# Designing a nanobody against a head-to-tail stopper

The target is a head-to-tail stopper protein from Paenibacillus. Its site combines several strands with an N-terminal loop and a loop bearing a tryptophan.

Target sequence: MPMGISLRQQVTVYPPDSDDPNNPTPDSDPFKLRCRFQEGTEVVSDQHGREVVSSAQIFLDKFANVSAASEYEYVDETGAARRYTTVTTARKRWLNGKTILTVVYVK

Starting nanobody: EVQLVESGGRLVRTGGSLRLSCAASGLTGSNYLDSWFRQAPGKEREVVADIWSIDPSTWHADFVKGRFTISRDNAKNTVYLQMNSLKPEDTAVYYCARDTFKSEELYDHWGQGTQVTVSS

Computed backbone of the complex, before any changes:
Amino acid sequence: MPMGISLRQQVTVYPPDSDDPNNPTPDSDPFKLRCRFQEGTEVVSDQHGREVVSSAQIFLDKFANVSAASEYEYVDETGAARRYTTVTTARKRWLNGKTILTVVYVK
Amino acid sequence: EVQLVESGGRLVRTGGSLRLSCAASGLTGSNYLDSWFRQAPGKEREVVADIWSIDPSTWHADFVKGRFTISRDNAKNTVYLQMNSLKPEDTAVYYCARDTFKSEELYDHWGQGTQVTVSS
Repeated sequence: MPMGISLRQQVTVYPPDSDDPNNPTPDSDPFKLRCRFQEGTEVVSDQHGREVVSSAQIFLDKFANVSAASEYEYVDETGAARRYTTVTTARKRWLNGKTILTVVYVK
Repeated sequence: EVQLVESGGRLVRTGGSLRLSCAASGLTGSNYLDSWFRQAPGKEREVVADIWSIDPSTWHADFVKGRFTISRDNAKNTVYLQMNSLKPEDTAVYYCARDTFKSEELYDHWGQGTQVTVSS
């Protein structure tokens, strides 16, 4: 099983509010994941089949349990922080069918 | 379409050095991951090292750390694996692979492999 795709950066995940549509407050604290963060424009299809522009990709280990409503904060090498929203998520699999990588396309 | 061709595999003595090359041709986007894998007889294919295309960072498996170095020459569209201090257990077919993140499988392009044999 391939391991060790270079994931040397970090992102903060902001989960969506989970269970009160009338008065949502965060039920889950933000948490950090190791990642590869890659700026770069991609045209991807969203959940409705529309073509949308992704401005960055977040590569996460294995089957990262993130949702379509998650937001992300990435702090670059200069210390500048930016907030990103999910466009779509893809799962990449190894030859044995197991998910080895999660790719989140963000804007 | 992307094509990957490995070269440089041969018979070398224990303690020797060897550089493998993986020449890429065809259209690729700017964001991809290149890796070297190896497969010895009777064993599963295993990742040796990888390198990202942009802002390149590298990773090396513990069993080759300090001995093998992955690198890239973008002008030649070629990925290298410098292998030093070779041991008999490094004997394997070495493959280069590229993931362009356009399919559900990890690594959507593979070379045909090059044989490295390390003798005592």

Numbering runs sequentially along each chain and follows no antibody scheme. Every verdict on binding here comes from a computed assessment of a predicted structure, with nothing measured.

At the start, the binder's CDR1 loop meets target Ile5, Gln38 and Gln57, while CDR2 lies against target Ser6 and Arg36. CDR3 runs along target Lys92 and Arg93, and binder framework residues Phe37 and Trp110 rest on target Trp94. Each candidate makes replacements in the best design so far and is compared with it.

## Candidate 1

In CDR3, Glu105 only grazes target Lys92 and Arg93. Binder Leu106 sits against target Lys92, Ile100 and Leu101 and pairs its backbone with Arg93. What do E105S and L106F do?

Result: The candidate ranks lower, and the starting design stays. No reliable pose emerges, so contacts cannot explain the loss.

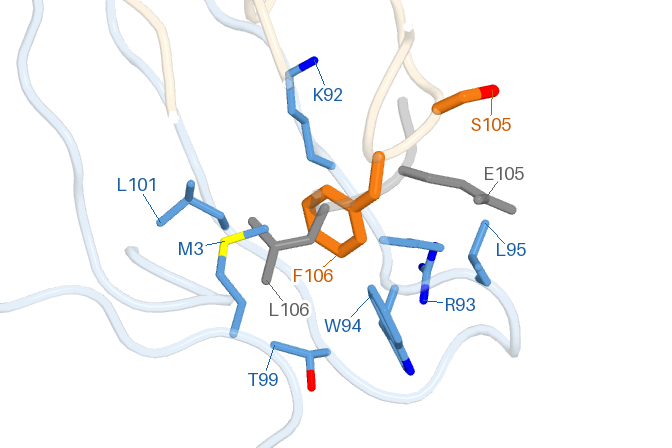
L106F and E105S near target Lys92, Arg93 and Trp94, with old side chains gray, new ones orange and target residues blue. Dashes in these pictures mark polar contacts in a single prediction; the description keeps to bonds found in a majority of the models.

## Candidate 2

The backbone of Ile54, in CDR2, hydrogen-bonds to target Arg36. What if I54S joins E105S and L106A, which shorten two side chains beside target Lys92 and Arg93?

Result: The predicted effect is negative. The binder's placement is uncertain, and no single replacement can be blamed.

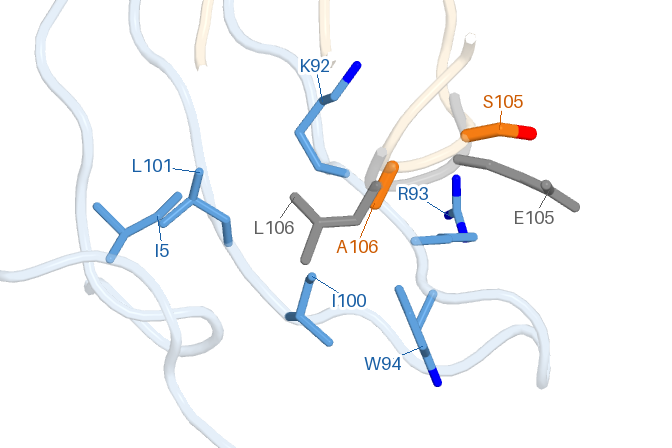
L106A and E105S beside target Lys92, Arg93, Ile100 and Leu101.

## Candidate 3

In CDR3, Ser103 and Glu104 make backbone hydrogen bonds to target Lys92 and Arg93 respectively, and Tyr107 leans on target Trp94. How do S103G, E104L and Y107F fare?

Result: They are expected to hurt, and the pose is unresolved. Glycine might loosen this stretch of backbone, but that is only an inference.

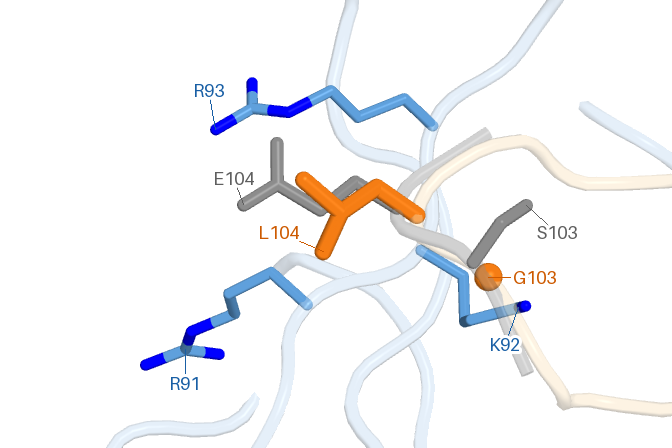
E104L and S103G alongside target Arg91, Lys92 and Arg93.

## Candidate 4

Suppose binder Glu104, paired with target Arg93, becomes small and polar, while binder Tyr107, on target Trp94, loses its hydroxyl. Where do E104S and Y107F rank?

Result: About level, so the starting design remains. Ser104 keeps the backbone bond, which needs no particular side chain, while Phe107 only brushes Trp94. These two positions appear to have some latitude in this design.

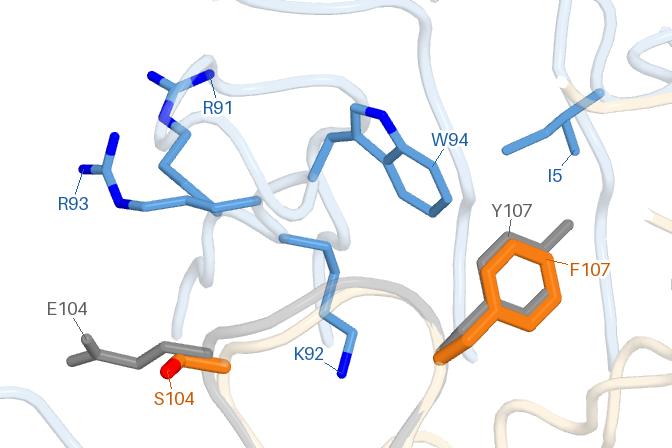
E104S and Y107F with target Arg93 and Trp94.

## Candidate 5

The backbone of Thr58, in CDR2, bonds to target Arg8. In CDR3, Phe101 lies against target Phe59 and Lys92, and Leu106 against target Lys92, Ile100 and Leu101. What follows from T58V, F101Y and L106N?

Result: A predicted loss, with no dependable pose. Adding polar groups beside hydrophobic target residues may be costly.

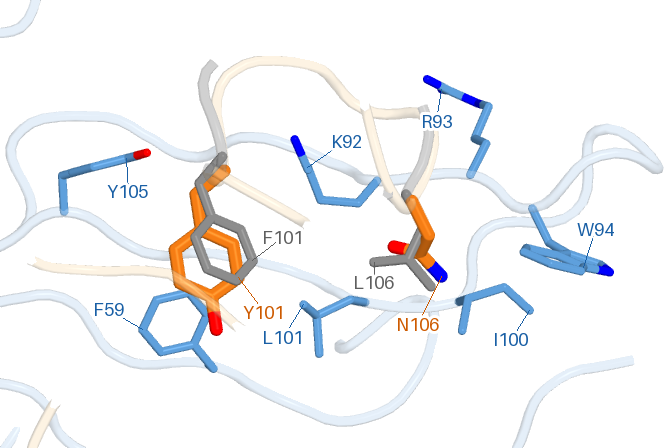
L106N and F101Y, laid onto the earlier design's pose, near target Phe59, Ile100 and Leu101.

## Candidate 6

Asn31, in CDR1, touches target Gln38 and bonds to Gln57. In CDR2, Trp52 covers target Ile5, Arg36 and Phe59 and bonds to the Ser6 backbone, while Trp59 covers target Gly4 and Ser6. What happens with N31R, W52T and W59M?

Result: This candidate ranks far lower and cannot be placed with confidence. Removing two broad aromatic surfaces is a plausible cause, although the arginine may contribute.

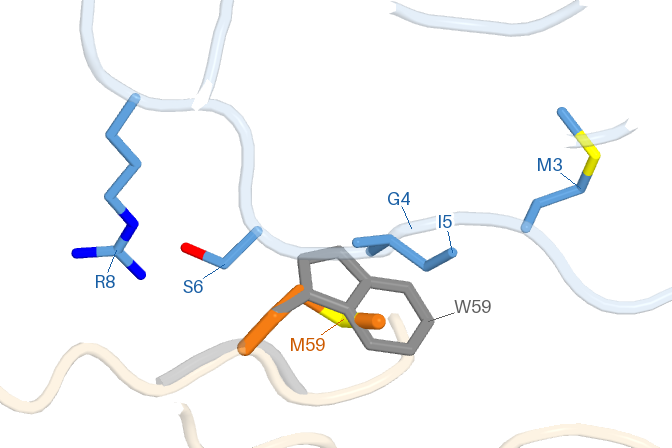
W59M, laid onto the earlier design's pose, near target Gly4, Ser6 and Arg8.

## Candidate 7

Asp50, in CDR2, hydrogen-bonds to the backbone of target Ser6, and binder Leu106 still rests on target Lys92, Ile100 and Leu101. What comes of shortening both with D50S and L106A?

Result: A large predicted gain makes this the best design so far. Ser50 bonds to the backbone of target Met3 and touches Gly4. Ala106 keeps its backbone pairing with target Arg93 and meets Trp94. Binder Leu33, Asp99 and Phe101 now gather around Met3, although a few other contacts go, including binder Trp52's bond to Ser6.

The smaller side chains may let the target's N-terminal loop settle against the CDRs. L106A also appears in the lower-ranked candidate 2, so credit belongs to the pair.

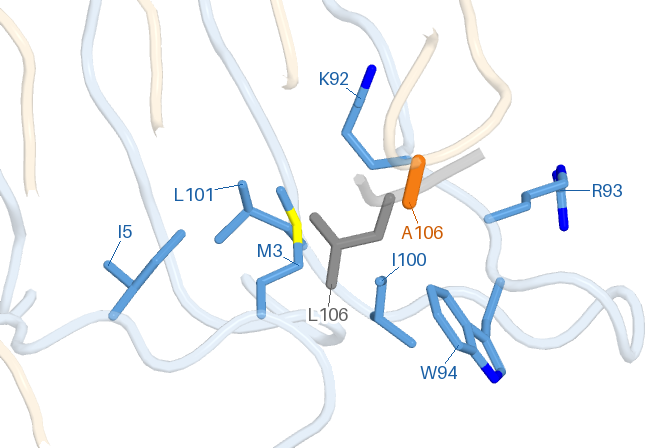
L106A among target Met3, Lys92, Arg93 and Trp94.

## Candidate 8

With Ser50 and Ala106 carried forward, Asp55 in CDR2 scarcely reaches target Arg36, and binder Glu104 pairs with the backbone of target Arg93. Do D55P and E104D change the ranking?

Result: They lower it. Pro55 gains packing and a backbone bond with Arg36, and Asp104 keeps its pairing, but binder Ser57 loses its hydrogen bond to Arg36. A rigid, uncharged proline may suit the arginine's surroundings less well.

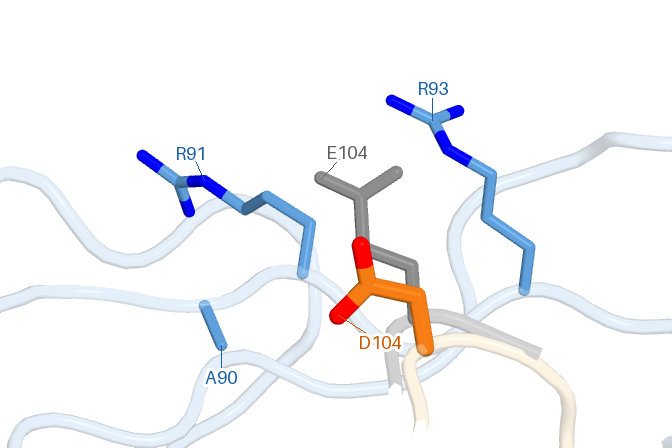
E104D beside target Ala90, Arg91 and Arg93.

## Candidate 9

Binder Ile54 touches target Gln38 and bonds through its backbone to Arg36. Tyr32 in CDR1 and Pro56 in CDR2 have no lasting target contact. What is the effect of Y32F, I54S and P56G?

Result: The predicted effect is positive, and all three are carried forward. Ser54 hydrogen-bonds to both Arg36 and Gln38, and binder Asp55 gains a salt bridge to Arg36, while bonds to target Gln57 and Arg8 disappear. A small hydroxyl side chain seems suited to this polar patch. Phe32 and Gly56 make no steady contact but could help by reshaping the loops.

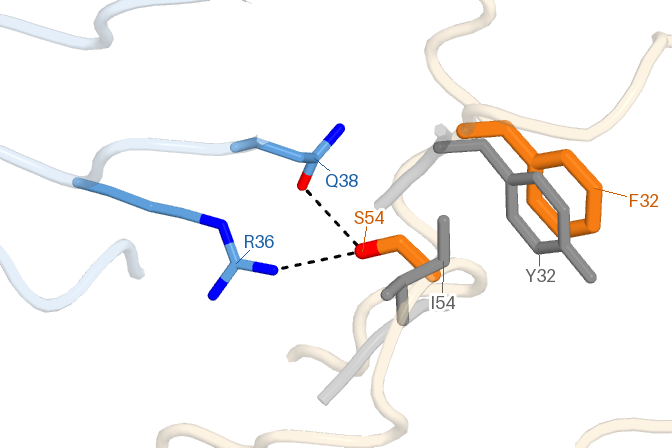
I54S and Y32F with target Arg36 and Gln38.

## Candidate 10

In CDR1, Ser30 grazes target Glu42, and Asn31 touches that residue while bonding to target Gln38. Binder Glu104 now holds target Arg93 by both backbone bond and salt bridge. How do S30K, N31Y and E104D compare?

Result: The prediction hardly moves, and none is kept. Lys30 finds no steady partner, Tyr31 rests on target Gly40, and Asp104 preserves both links to Arg93. Either acid seems to serve there.

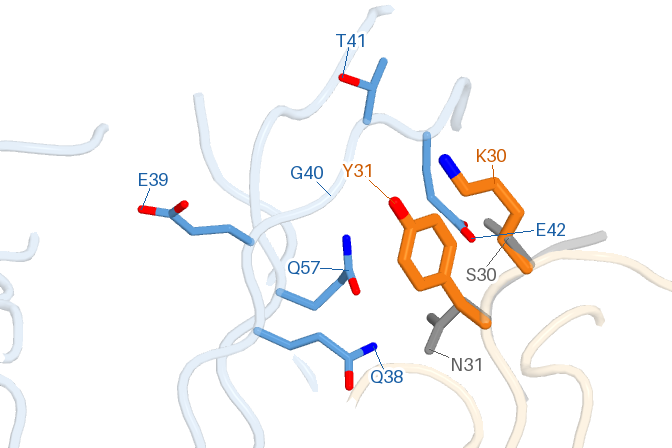
N31Y and S30K near target Gln38, Gly40 and Glu42.

## Candidate 11

Binder Ser50 now bonds to the backbones of target Met3 and Gly4, while binder Ser30 sits at the edge of target Glu42. What if both turn hydrophobic through S30I and S50F?

Result: The predicted loss is large. Phe50 presses on target Gly4, Trp94 and Leu95, Ile30 meets target Gly40 and Glu42, and the pose shifts, taking binder Leu33 off target Ile5. The ring cannot supply serine's hydrogen bonds and probably needs too much room.

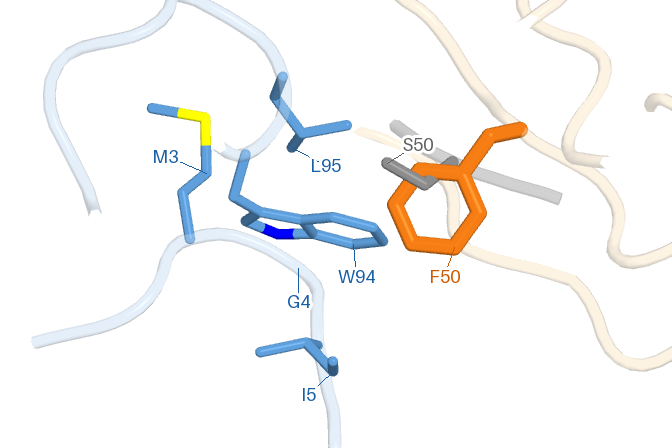
S50F among target Met3, Gly4, Trp94 and Leu95.

## Candidate 12

Binder Asn31 contacts target Gln38 and Glu42, and binder Phe101 lies against target Met3, Phe59 and Lys92. Where do N31Q and F101I leave the design?

Result: At about the same rank, so neither is adopted. Gln31 bonds to target Glu42 and Gln57. Ile101 still touches Phe59 and makes a backbone bond to Lys92, suggesting that a hydrophobic side chain can work here without a ring.

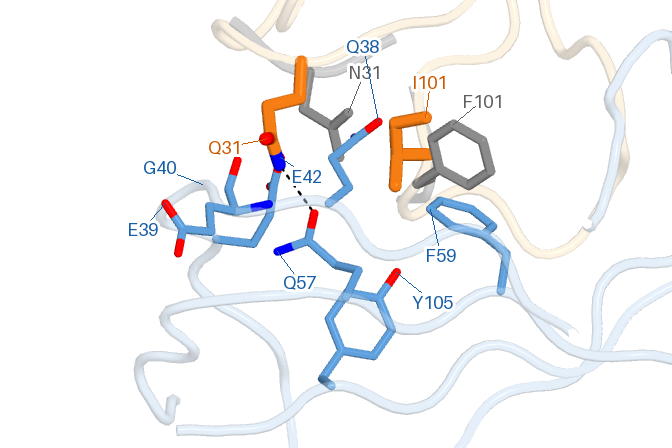
N31Q and F101I with target Glu42, Gln57 and Phe59.

## Candidate 13

Leu33, in CDR1, touches target Ile5. In CDR3, Asp99 meets target Met3 and forms a salt bridge with Lys92, while Tyr107 lies on target Met3 and Trp94 and bonds to the Met3 backbone. What do L33F, D99G and Y107F bring?

Result: Together they are expected to hurt. Both new rings reach Ile5, but Gly99 has no steady contact and Phe107 lacks the bond to Met3. Losing these polar links may outweigh the new packing.

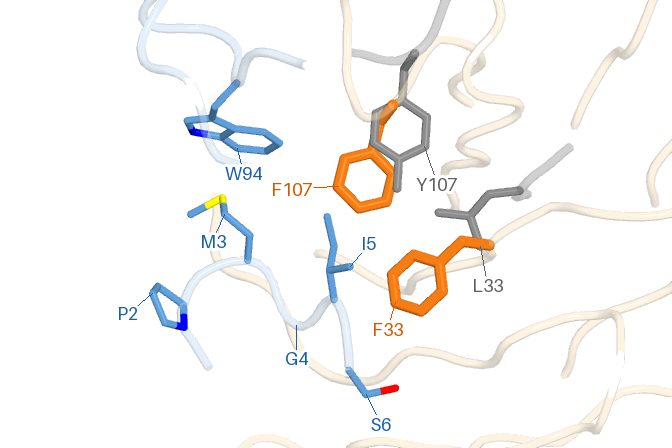
Y107F and L33F around target Met3, Ile5 and Trp94.

## Candidate 14

Binder Ser54 bonds to target Arg36 and Gln38, and binder Ala106 sits against target Met3 and Trp94. How does enlarging them with S54N and A106F turn out?

Result: The design ranks far lower. Asn54 keeps both hydrogen bonds, and Phe106 adds contacts with target Ile5, Lys92, Ile100 and Leu101, so the contacts do not explain the drop. Crowding is possible, and would fit Phe106 also ranking lower in candidate 1.

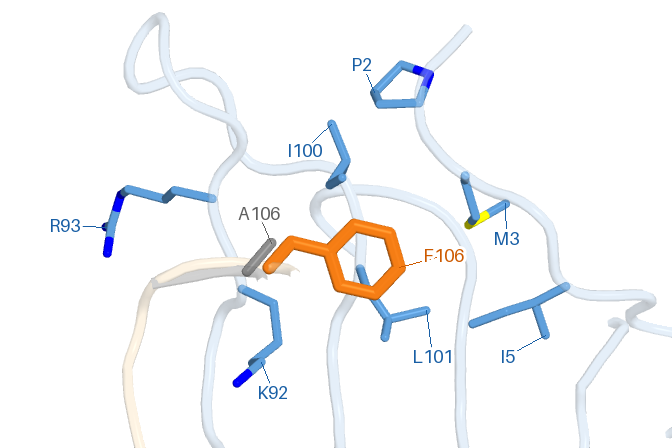
A106F among target Met3, Ile5, Lys92, Ile100 and Leu101.

## Candidate 15

In CDR2, Ser50 holds the backbone of target Met3 and Gly4, and Ser57 hydrogen-bonds to target Arg36. What should we expect from S50G and S57E?

Result: The predicted effect is strongly negative. Glu57 forms a salt bridge with Arg36, but Gly50 makes no lasting contact, and binder Leu33 leaves target Ile5. The new charge pair apparently cannot make up for the lost hold on the N-terminal loop.

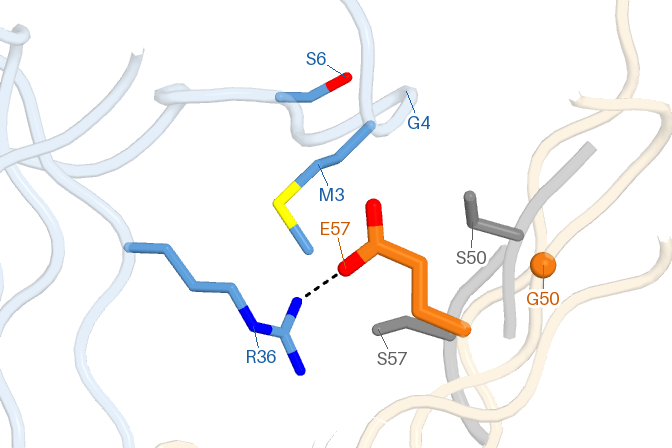
S57E and S50G with target Met3, Gly4 and Arg36.

## Candidate 16

Binder Asp55 pairs its charge with target Arg36, and binder Tyr107 bonds to target Met3 while covering Trp94. How do D55Y and Y107F rank?

Result: Far lower, with no trustworthy pose. The replacements remove a charge and a hydroxyl, so the loss of both polar links is a likely reason, though their shares are unknown.

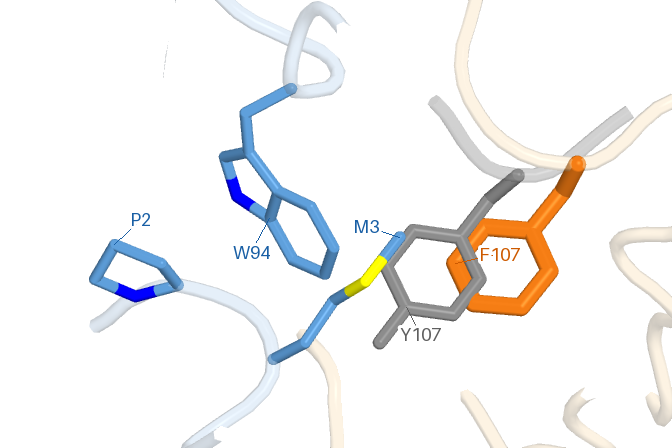
Y107F near target Pro2, Met3 and Trp94.

## Candidate 17

Binder Asn31 bonds to target Gln38 and touches Glu42, while binder Asp99 meets target Met3 and forms a salt bridge with Lys92. What difference do N31E and D99S make?

Result: Little is predicted to change, and the best design so far stands. Glu31 and Ser99 barely reach the target, while binder Phe101 gains a backbone bond to target Lys92 and contact with Leu101. The salt bridge appears dispensable, perhaps because these contacts compensate.

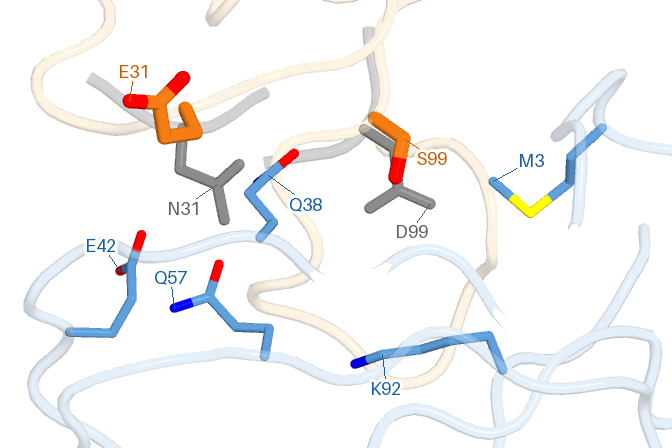
N31E and D99S with target Met3, Gln38, Glu42 and Lys92.

## What the predictions favor

The best design overall is candidate 9, carrying Y32F, D50S, I54S, P56G and L106A. It ranks far higher than the start, and its interface is predicted with moderate confidence.

Final sequence: EVQLVESGGRLVRTGGSLRLSCAASGLTGSNFLDSWFRQAPGKEREVVASIWSSDGSTWHADFVKGRFTISRDNAKNTVYLQMNSLKPEDTAVYYCARDTFKSEEAYDHWGQGTQVTVSS

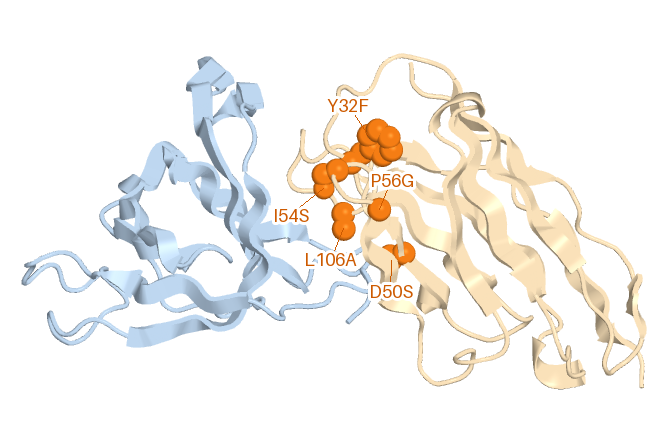
The final complex, with the target pale blue, the binder pale orange and side chains that differ from the start as orange spheres.

Because replacements always come in groups, the preferences at single positions are inferences. The predictions chiefly favor a close fit to the target's N-terminal loop: serine at binder position 50 to bond with the Met3 and Gly4 backbone, and alanine at 106 beside target Met3 and Trp94. Binder Phe37, Tyr107 and Trp110 supply aromatic packing on Trp94, and the tyrosine seems worth keeping once it bonds to Met3.

Around target Arg36 and Gln38, they favor the binder's polar Ser54, Asp55 and Ser57, next to the broad ring of Trp52. CDR3 does well with its backbone bonded along target Lys92 and Arg93 and a hydrophobic residue at binder position 101 against target Phe59. Binder positions 31 and 104 accept several side chains.

The changes to avoid, by these predictions, are phenylalanine at binder position 50 or 106, glycine at 50, proline or tyrosine at 55, and removal of both CDR2 tryptophans. On this target, small side chains that preserve the hydrogen bonds are expected to serve better than added bulk that touches more residues.